Side-chain swaps in an antibody Fv against an actinomycete N-acetyltransferase

The target was an N-acetyltransferase from Actinomycetes, or possibly one domain of it: MNVQKNDDRGSYDAVVDGQVVGMIVYHRPRGDHRITLTHTIVDPAYRGRGIAARLVRHALDDIREQHLTVTNYCTFVADYIADHPEYRQLIDHRFPGHATVPDRPPREHPDDDARAVPDRG

The starting binder was an antibody Fv: VH: EVQLVQSGAEVKKPGASVKVSCKASGYTFIFYPIHWVRQAPGQGLEWIGGIDIHEDKTKYRQKFQGRVTMTADTSTSTVYMELSSLRSEDTAVYYCARGPPNDFYTIGGLDIAVWGQGTLVTVSS VL: DVQVTQSPSSLSASVGDRVTITCRSSQSLEDIEGDNYLSWYLHKPGKAPQLLIYEASDRASGVPDRFSGSGSGTDFTLTISSLQPEDFATYYCMQFYSTSPTFGQGTKVEIK

A model of the two together, with the target as the first chain:
């Protein structure tokens, strides 16, 4: 399995035999040293093979090397960081996402569901 | 080449149901949500709903809740939209469209770049 | 639901003209990260809609640079710097800040 970063789509792709079998999807706000991880997708035929964990590790290592912080909305990433606390420092203090902060600064818009839904994949 | 190919035109009577298919090719089917958008004659575009195929989750515009069902068949890479209790105002061209991989759970917005060719559904007595 | 309203509803223009279409939202489309969830589409009869601009100002792949988007919060603008014959169409803005995307009513750009 080879992990490739695809900046055009905003994803880290897991590739097996030339086929994308898993993704971590991200968004990069302009002008920030921050990256938002939204969810992890693994082809059901390839689940249970450690693909998601390898994707997350690769993405977090790459983000650390780029000196970026993380806003996390992906539950798999949150669970991974809980088990690997060396990555906890990557979580952005202002914009941690759903996974690591009980509250965030008050929003002026009440519809939080439009912005983030935890990924369970 | 990424493609969405829809089923052919349908003529229905009021009160009937219609099921429109959307077959995807050229990409990994489960990684992208599919949305449905329609345009009635002389009207603008209207989002109906979407399906996150990976999670098998749907969202529907409130006005269609209870009348619309979206399903996916991963073995054929096909999404279906079924609209029941048809009325004349449901006459429209129905489009399926592929959203970005993050559009159900994202803060990055919906960016529907790949569209099917459209399916005309005519509801007349 | 978040509503978006376009202005004008229609306009007549000549090839080479600069065209400006506005979109106003009933509430801010800007998230806490500063991103604006507004897209612009082009639609011609008998064809599928075509994405032009996403996140208020980013051109979609393959879209000519005569198309540009600007604005934030509640007020957004699509600009066509020099109208071409293939640009006569109906244009829609669309928000996806809420869980139910909504389109503007459309702006028809007709040949003068």

The site combined target strand residues, including Val20 to Met23, Val25, His39 and Ile41, with loop residues such as Arg9, Arg47 and Tyr73. The heavy chain covered a largely nonpolar patch around Met23, while acidic light-chain residues met the target's His27, Arg30 and Arg34. Binder residues are marked heavy or light and numbered sequentially along each chain. All structures and changes in binding were computed by a structure prediction model that scored the interface, and none was measured.

The first variant carried light Thr99→Gln in CDR-L3, where threonine had no stable contact with the target. The swap was predicted to be harmless, and the starting design remained the current lead. Glutamine found no partner either, although the binder shifted and heavy Ile107 left the target's Tyr73. Exchanging polar side chains outside the contact surface probably mattered little.

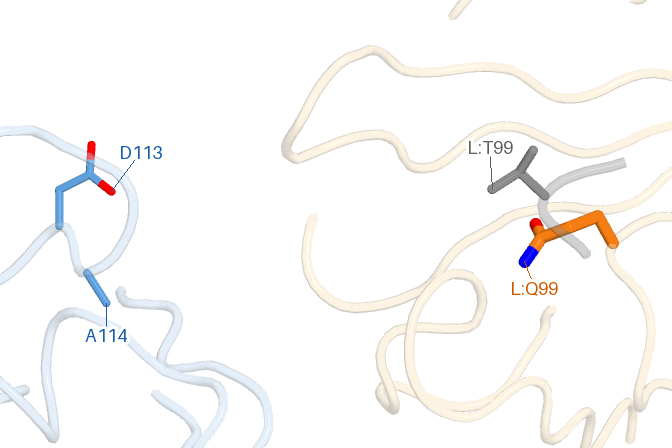
Light Thr99→Gln with target Asp113 and Ala114, the old side chain in gray, the new in orange and the target's residues in blue. Throughout, dashed lines are the polar contacts of just the one model drawn; the text counts only contacts that most of the models share.

Heavy Phe104→Tyr added a hydroxyl to a CDR-H3 ring that had no consistent target contact. The predicted effect was negative. The variant could not be placed reliably on the target, so contacts did not explain the loss, though the hydroxyl may have disturbed the loop's own packing.

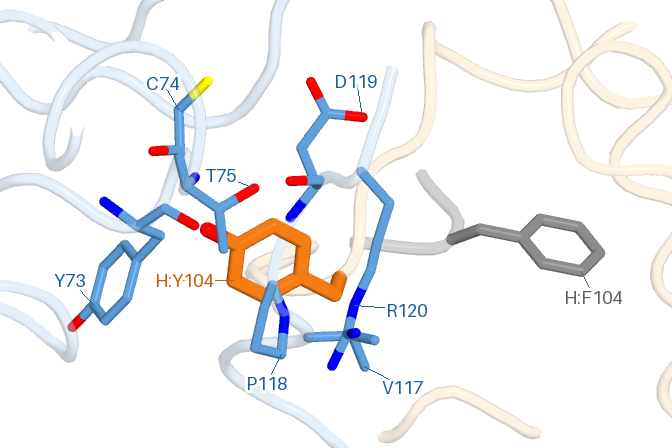
Heavy Phe104→Tyr laid onto the earlier pose, with target Tyr73 to Thr75 and Val117 to Arg120.

Heavy Ile107→Ser replaced a CDR-H3 side chain that rested against the target's Thr36 and Tyr73. By the score, this variant was level with the current lead, and it was not kept. Serine made no lasting contact in the adjusted pose, which suggested that the isoleucine's packing contributed little at this stage.

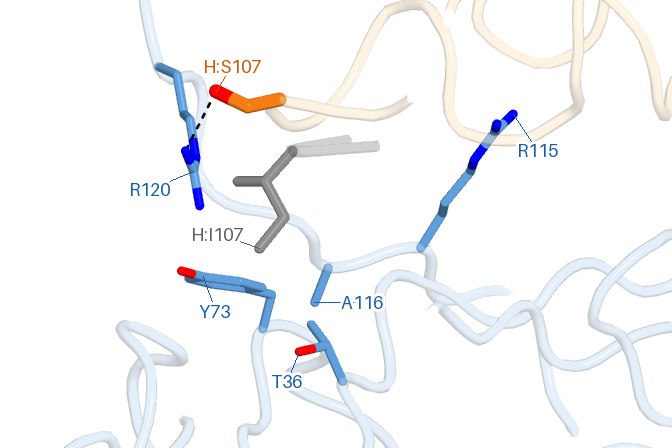
Heavy Ile107→Ser with target Thr36 and Tyr73.

Heavy Phe31→His altered the CDR-H1 ring that lay across the target's Val20, Val21, Gly22, Met23, Ile41 and Asp43. The swap was predicted to be very harmful, and no dependable complex emerged. Histidine is smaller and more polar than phenylalanine, and its ring nitrogens are costly to bury without partners, so it probably suited this mostly hydrophobic surface poorly.

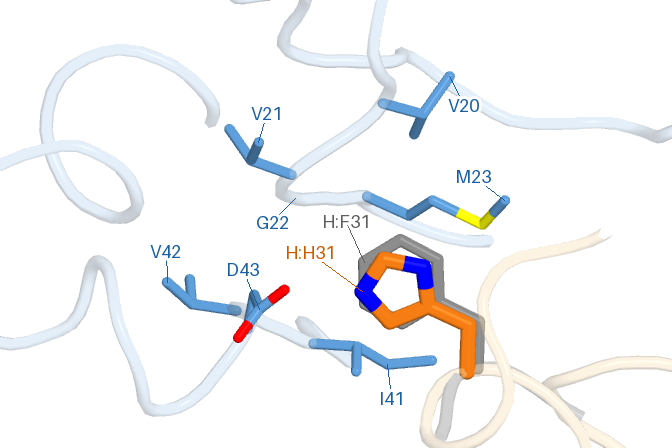
Heavy Phe31→His laid onto the earlier pose, with target Val20 to Met23 and Ile41 to Asp43.

In the same loop, heavy Thr28→Tyr changed a residue that hydrogen-bonded to the backbone of target Val20. The variant was far inferior by the score, and its position on the target was uncertain. Tyrosine holds its hydroxyl much farther out than threonine does, so it likely lost the short bond and brought a bulky ring against the target strand.

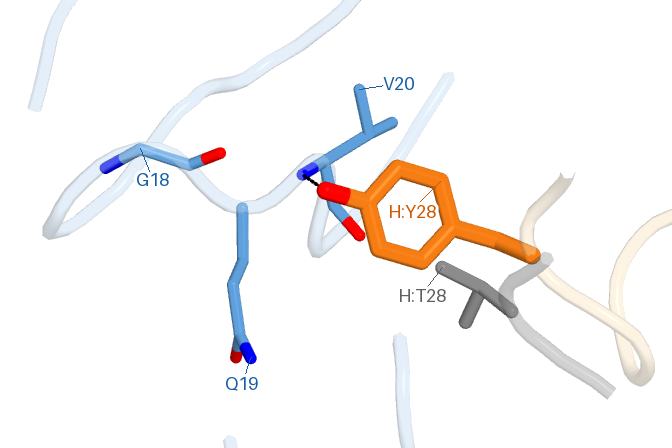
Heavy Thr28→Tyr with target Gly18, Gln19 and Val20.

Heavy His54→Tyr was made in CDR-H2, where histidine leaned on the target's Ile41 and hydrogen-bonded to its Arg47. The predicted effect was strongly positive, and the variant became the current lead. Tyrosine kept both interactions, packed against target Pro44 and added a hydrogen bond to the backbone of target Val42. As the binder resettled, heavy Phe31 reached target Val42, light Tyr54 met target Arg9 and light Glu55 met target His27, while heavy Ile30 left Pro44. The longer ring plausibly helped by covering nonpolar surface while bringing a hydroxyl within reach of the backbone.

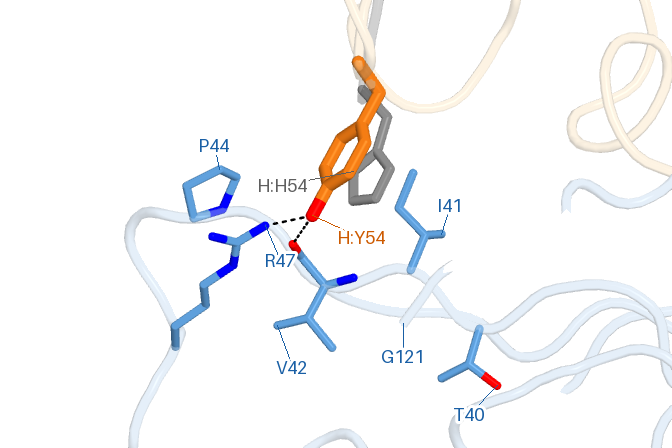
Heavy His54→Tyr with target Ile41, Val42, Pro44 and Arg47.

Light Glu33→Ser removed a CDR-L1 carboxylate that, in the current lead, formed a salt bridge with target Arg34 and a hydrogen bond with target Tyr73. This was predicted to be harmful. Serine still bonded to Tyr73, but a backbone hydrogen bond to Arg34 took the place of the salt bridge. Elsewhere, heavy Asn102 gained a backbone hydrogen bond to target His39, and light Tyr54 parted from target Arg9. The neutral bonds apparently could not make up for the charge pair.

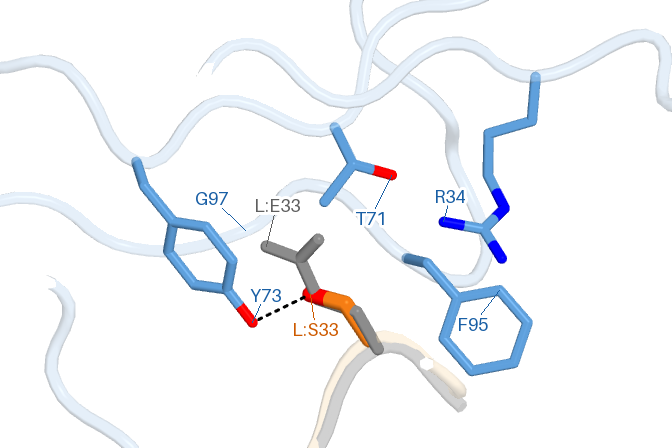
Light Glu33→Ser with target Arg34, Tyr73 and Phe95, the old binder laid onto the new pose.

Heavy Lys57→Phe put an aromatic ring at a CDR-H2 position that had no regular partner on the target. The predicted effect was neutral, so lysine stayed. The ring only grazed target Pro106, while heavy Tyr54 lost its contact with target Pro44 and light Tyr54 its contact with target Arg9. The added hydrophobic surface probably buried too little to count.

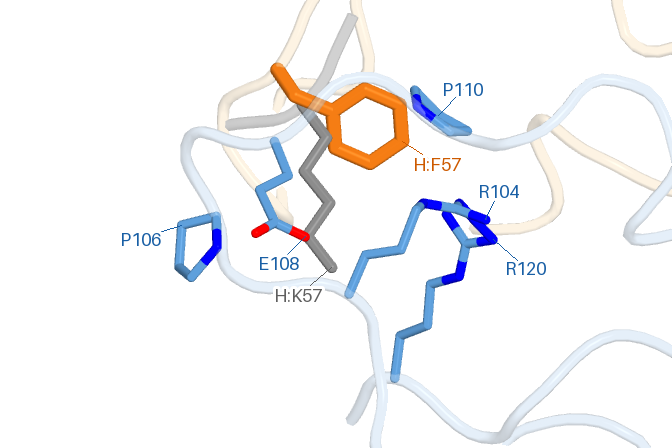
Heavy Lys57→Phe with target Arg104, Pro106 and Glu108.

Light Phe96→Gln exchanged a CDR-L3 ring, also without a settled target contact, for a polar amide. The variant was inferior by the score. Glutamine did not engage the target, and the only gain in the shifted pose was light Glu33 against target Phe95, so the contacts left the result unexplained. The phenylalanine may have supported neighboring loops from within the Fv.

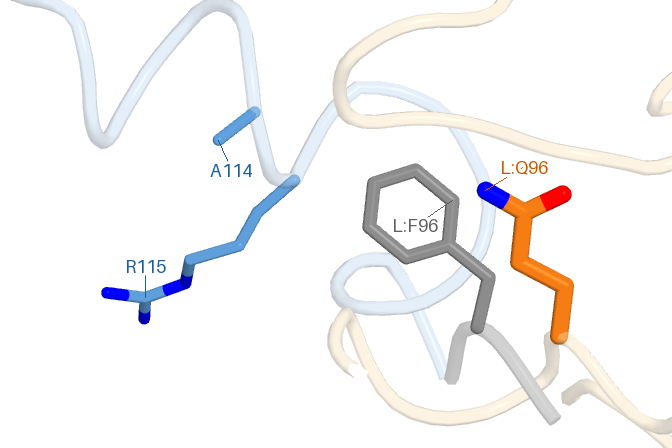
Light Phe96→Gln with target Ala114 and Arg115.

Heavy Asn102→Gly removed a CDR-H3 side chain that just brushed the target's Val25 and Thr38. The swap was predicted to be helpful and joined heavy Tyr54 in the current lead. Glycine made only glancing contact with target His39, Ile41 and Arg120, but the binder moved, giving light Tyr97 a backbone hydrogen bond to target Arg107 and drawing light Tyr54 off target Arg9. Glycine's small size and backbone freedom may have let the loop seat more comfortably.

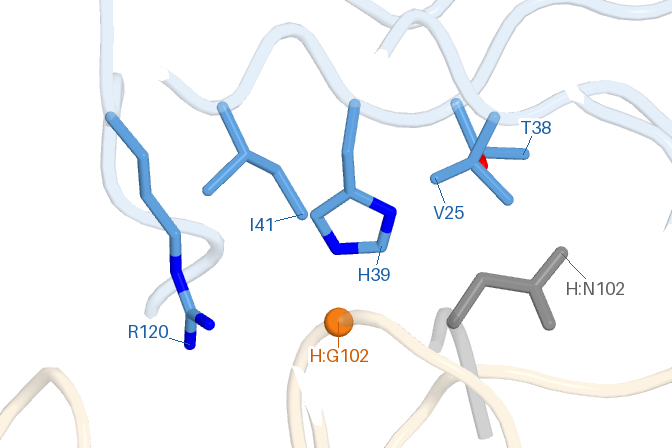
Heavy Asn102→Gly with target Val25, Thr38, His39, Ile41 and Arg120.

Light Tyr97→Asp changed that CDR-L3 residue, which now lay against the target's Arg107 and Glu108 and made hydrogen bonds with both. The variant was equivalent by the score and was set aside. Aspartate held none of these contacts, despite the arginine's opposite charge, so they appeared to be dispensable.

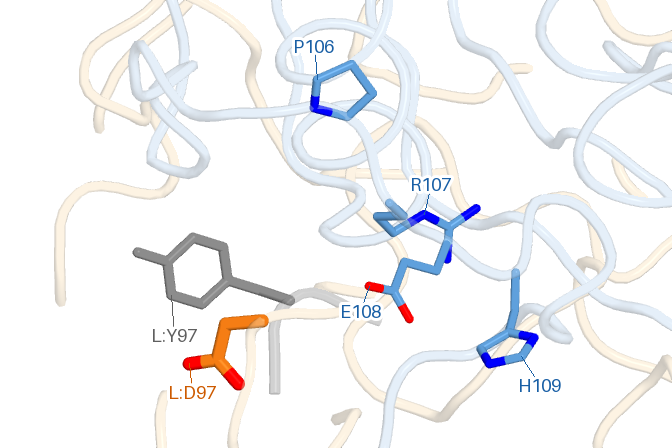
Light Tyr97→Asp with target Pro106 to His109.

Heavy Tyr32→Phe took the hydroxyl from a CDR-H1 residue that hydrogen-bonded to target Arg9 and packed against both it and Met23. The swap was predicted to be harmless, but was not carried forward. Phenylalanine preserved the packing without the bond. Heavy Thr106 gained contact with target His39, heavy Arg98 came near the like-charged Arg9, and light Tyr97 lost its backbone bond to target Arg107. The ring seemed to matter more here than its hydroxyl.

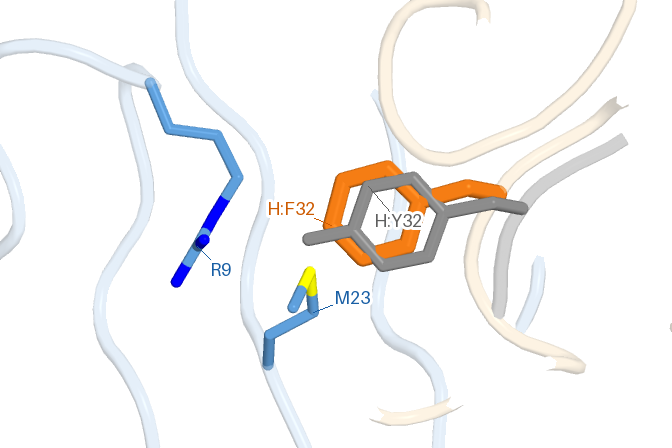
Heavy Tyr32→Phe with target Arg9 and Met23.

The next variant combined heavy Asp111→Lys/light Asp35→Asn. The heavy aspartate, in CDR-H3, had no persistent target contact, whereas the light one, in CDR-L1, formed a salt bridge with target Arg30. The pair was superior by the score, and both swaps entered the current lead. Heavy Lys111 hydrogen-bonded to the backbone of target Asp8, while light Asn35 gave up the salt bridge and lightly touched target His27 and Pro29. In the new pose, heavy Asp103 bonded to target His39, and heavy Ile107 settled against target His27 and Thr36. Lysine's reach and the closer seating of CDR-H3 may have contributed, but neither swap was tested alone, so neither could be credited.

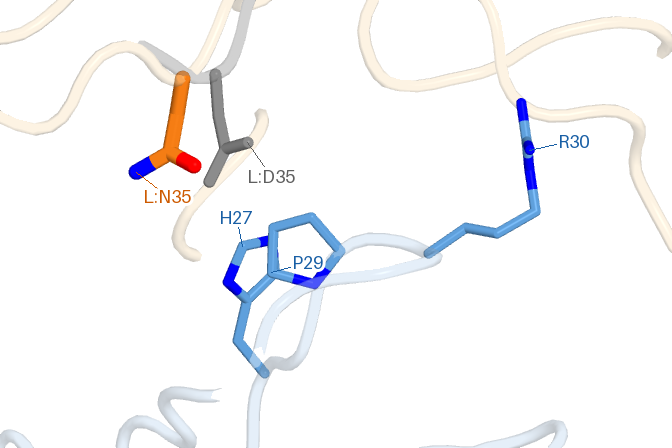
Light Asp35→Asn with target His27, Pro29 and Arg30.

Heavy Tyr105→Val/light Asp58→Asn changed a CDR-H3 ring lying against the target's Arg104 and Arg107, and a CDR-L2 carboxylate in marginal contact with its Arg30. Together their predicted effect was neutral, and the current lead stood. Valine only skimmed target Arg107 and Ala116, while asparagine hydrogen-bonded to Arg30. The new bond may have offset the lost packing, or both changes may have been unimportant.

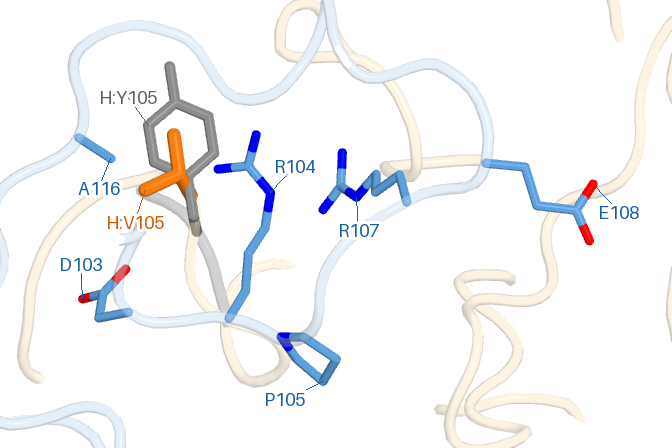
Heavy Tyr105→Val with target Arg104, Arg107 and Ala116.

The best design overall carried heavy His54→Tyr/heavy Asn102→Gly/heavy Asp111→Lys/light Asp35→Asn. It was far superior to the start by the score, and its interface was predicted with confidence.

Its sequence was: VH: EVQLVQSGAEVKKPGASVKVSCKASGYTFIFYPIHWVRQAPGQGLEWIGGIDIYEDKTKYRQKFQGRVTMTADTSTSTVYMELSSLRSEDTAVYYCARGPPGDFYTIGGLKIAVWGQGTLVTVSS VL: DVQVTQSPSSLSASVGDRVTITCRSSQSLEDIEGNNYLSWYLHKPGKAPQLLIYEASDRASGVPDRFSGSGSGTDFTLTISSLQPEDFATYYCMQFYSTSPTFGQGTKVEIK

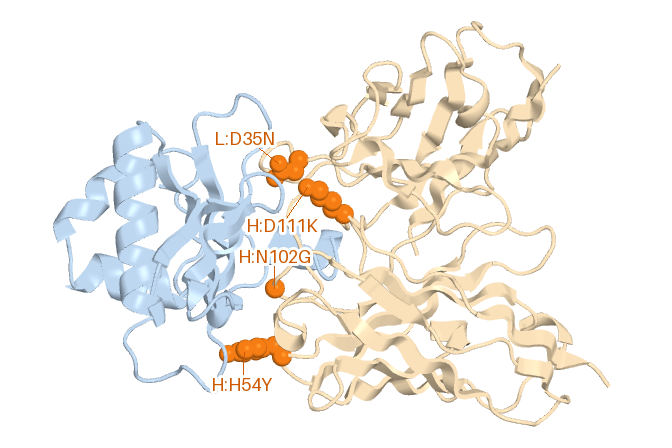
The whole final complex, with the target in pale blue, the binder in pale orange and side chains that differ from the start as orange spheres.

Against this target, the predictions favored aromatic rings on the nonpolar strand surface, secured by hydrogen bonds to the target's backbone. That meant phenylalanine at heavy 31 over target Val20 to Met23, a compact threonine at heavy 28 beside target Val20, and tyrosine at heavy 54 reaching target Ile41, Val42 and Arg47. They also favored glutamate at light 33 opposite target Arg34, glycine at heavy 102, and lysine at heavy 111 together with asparagine at light 35. Either tyrosine or phenylalanine served at heavy 32, and heavy 57 and 107 and light 97 and 99 tolerated the swaps tried, although heavy Ile107 packed more widely in the final design than when it was tested. The predictions argued against a polar ring at heavy 31, bulk at heavy 28 and loss of the charge at light 33. They also disfavored more polar replacements for heavy Phe104 and light Phe96, even though neither ring had a stable target contact when it was swapped.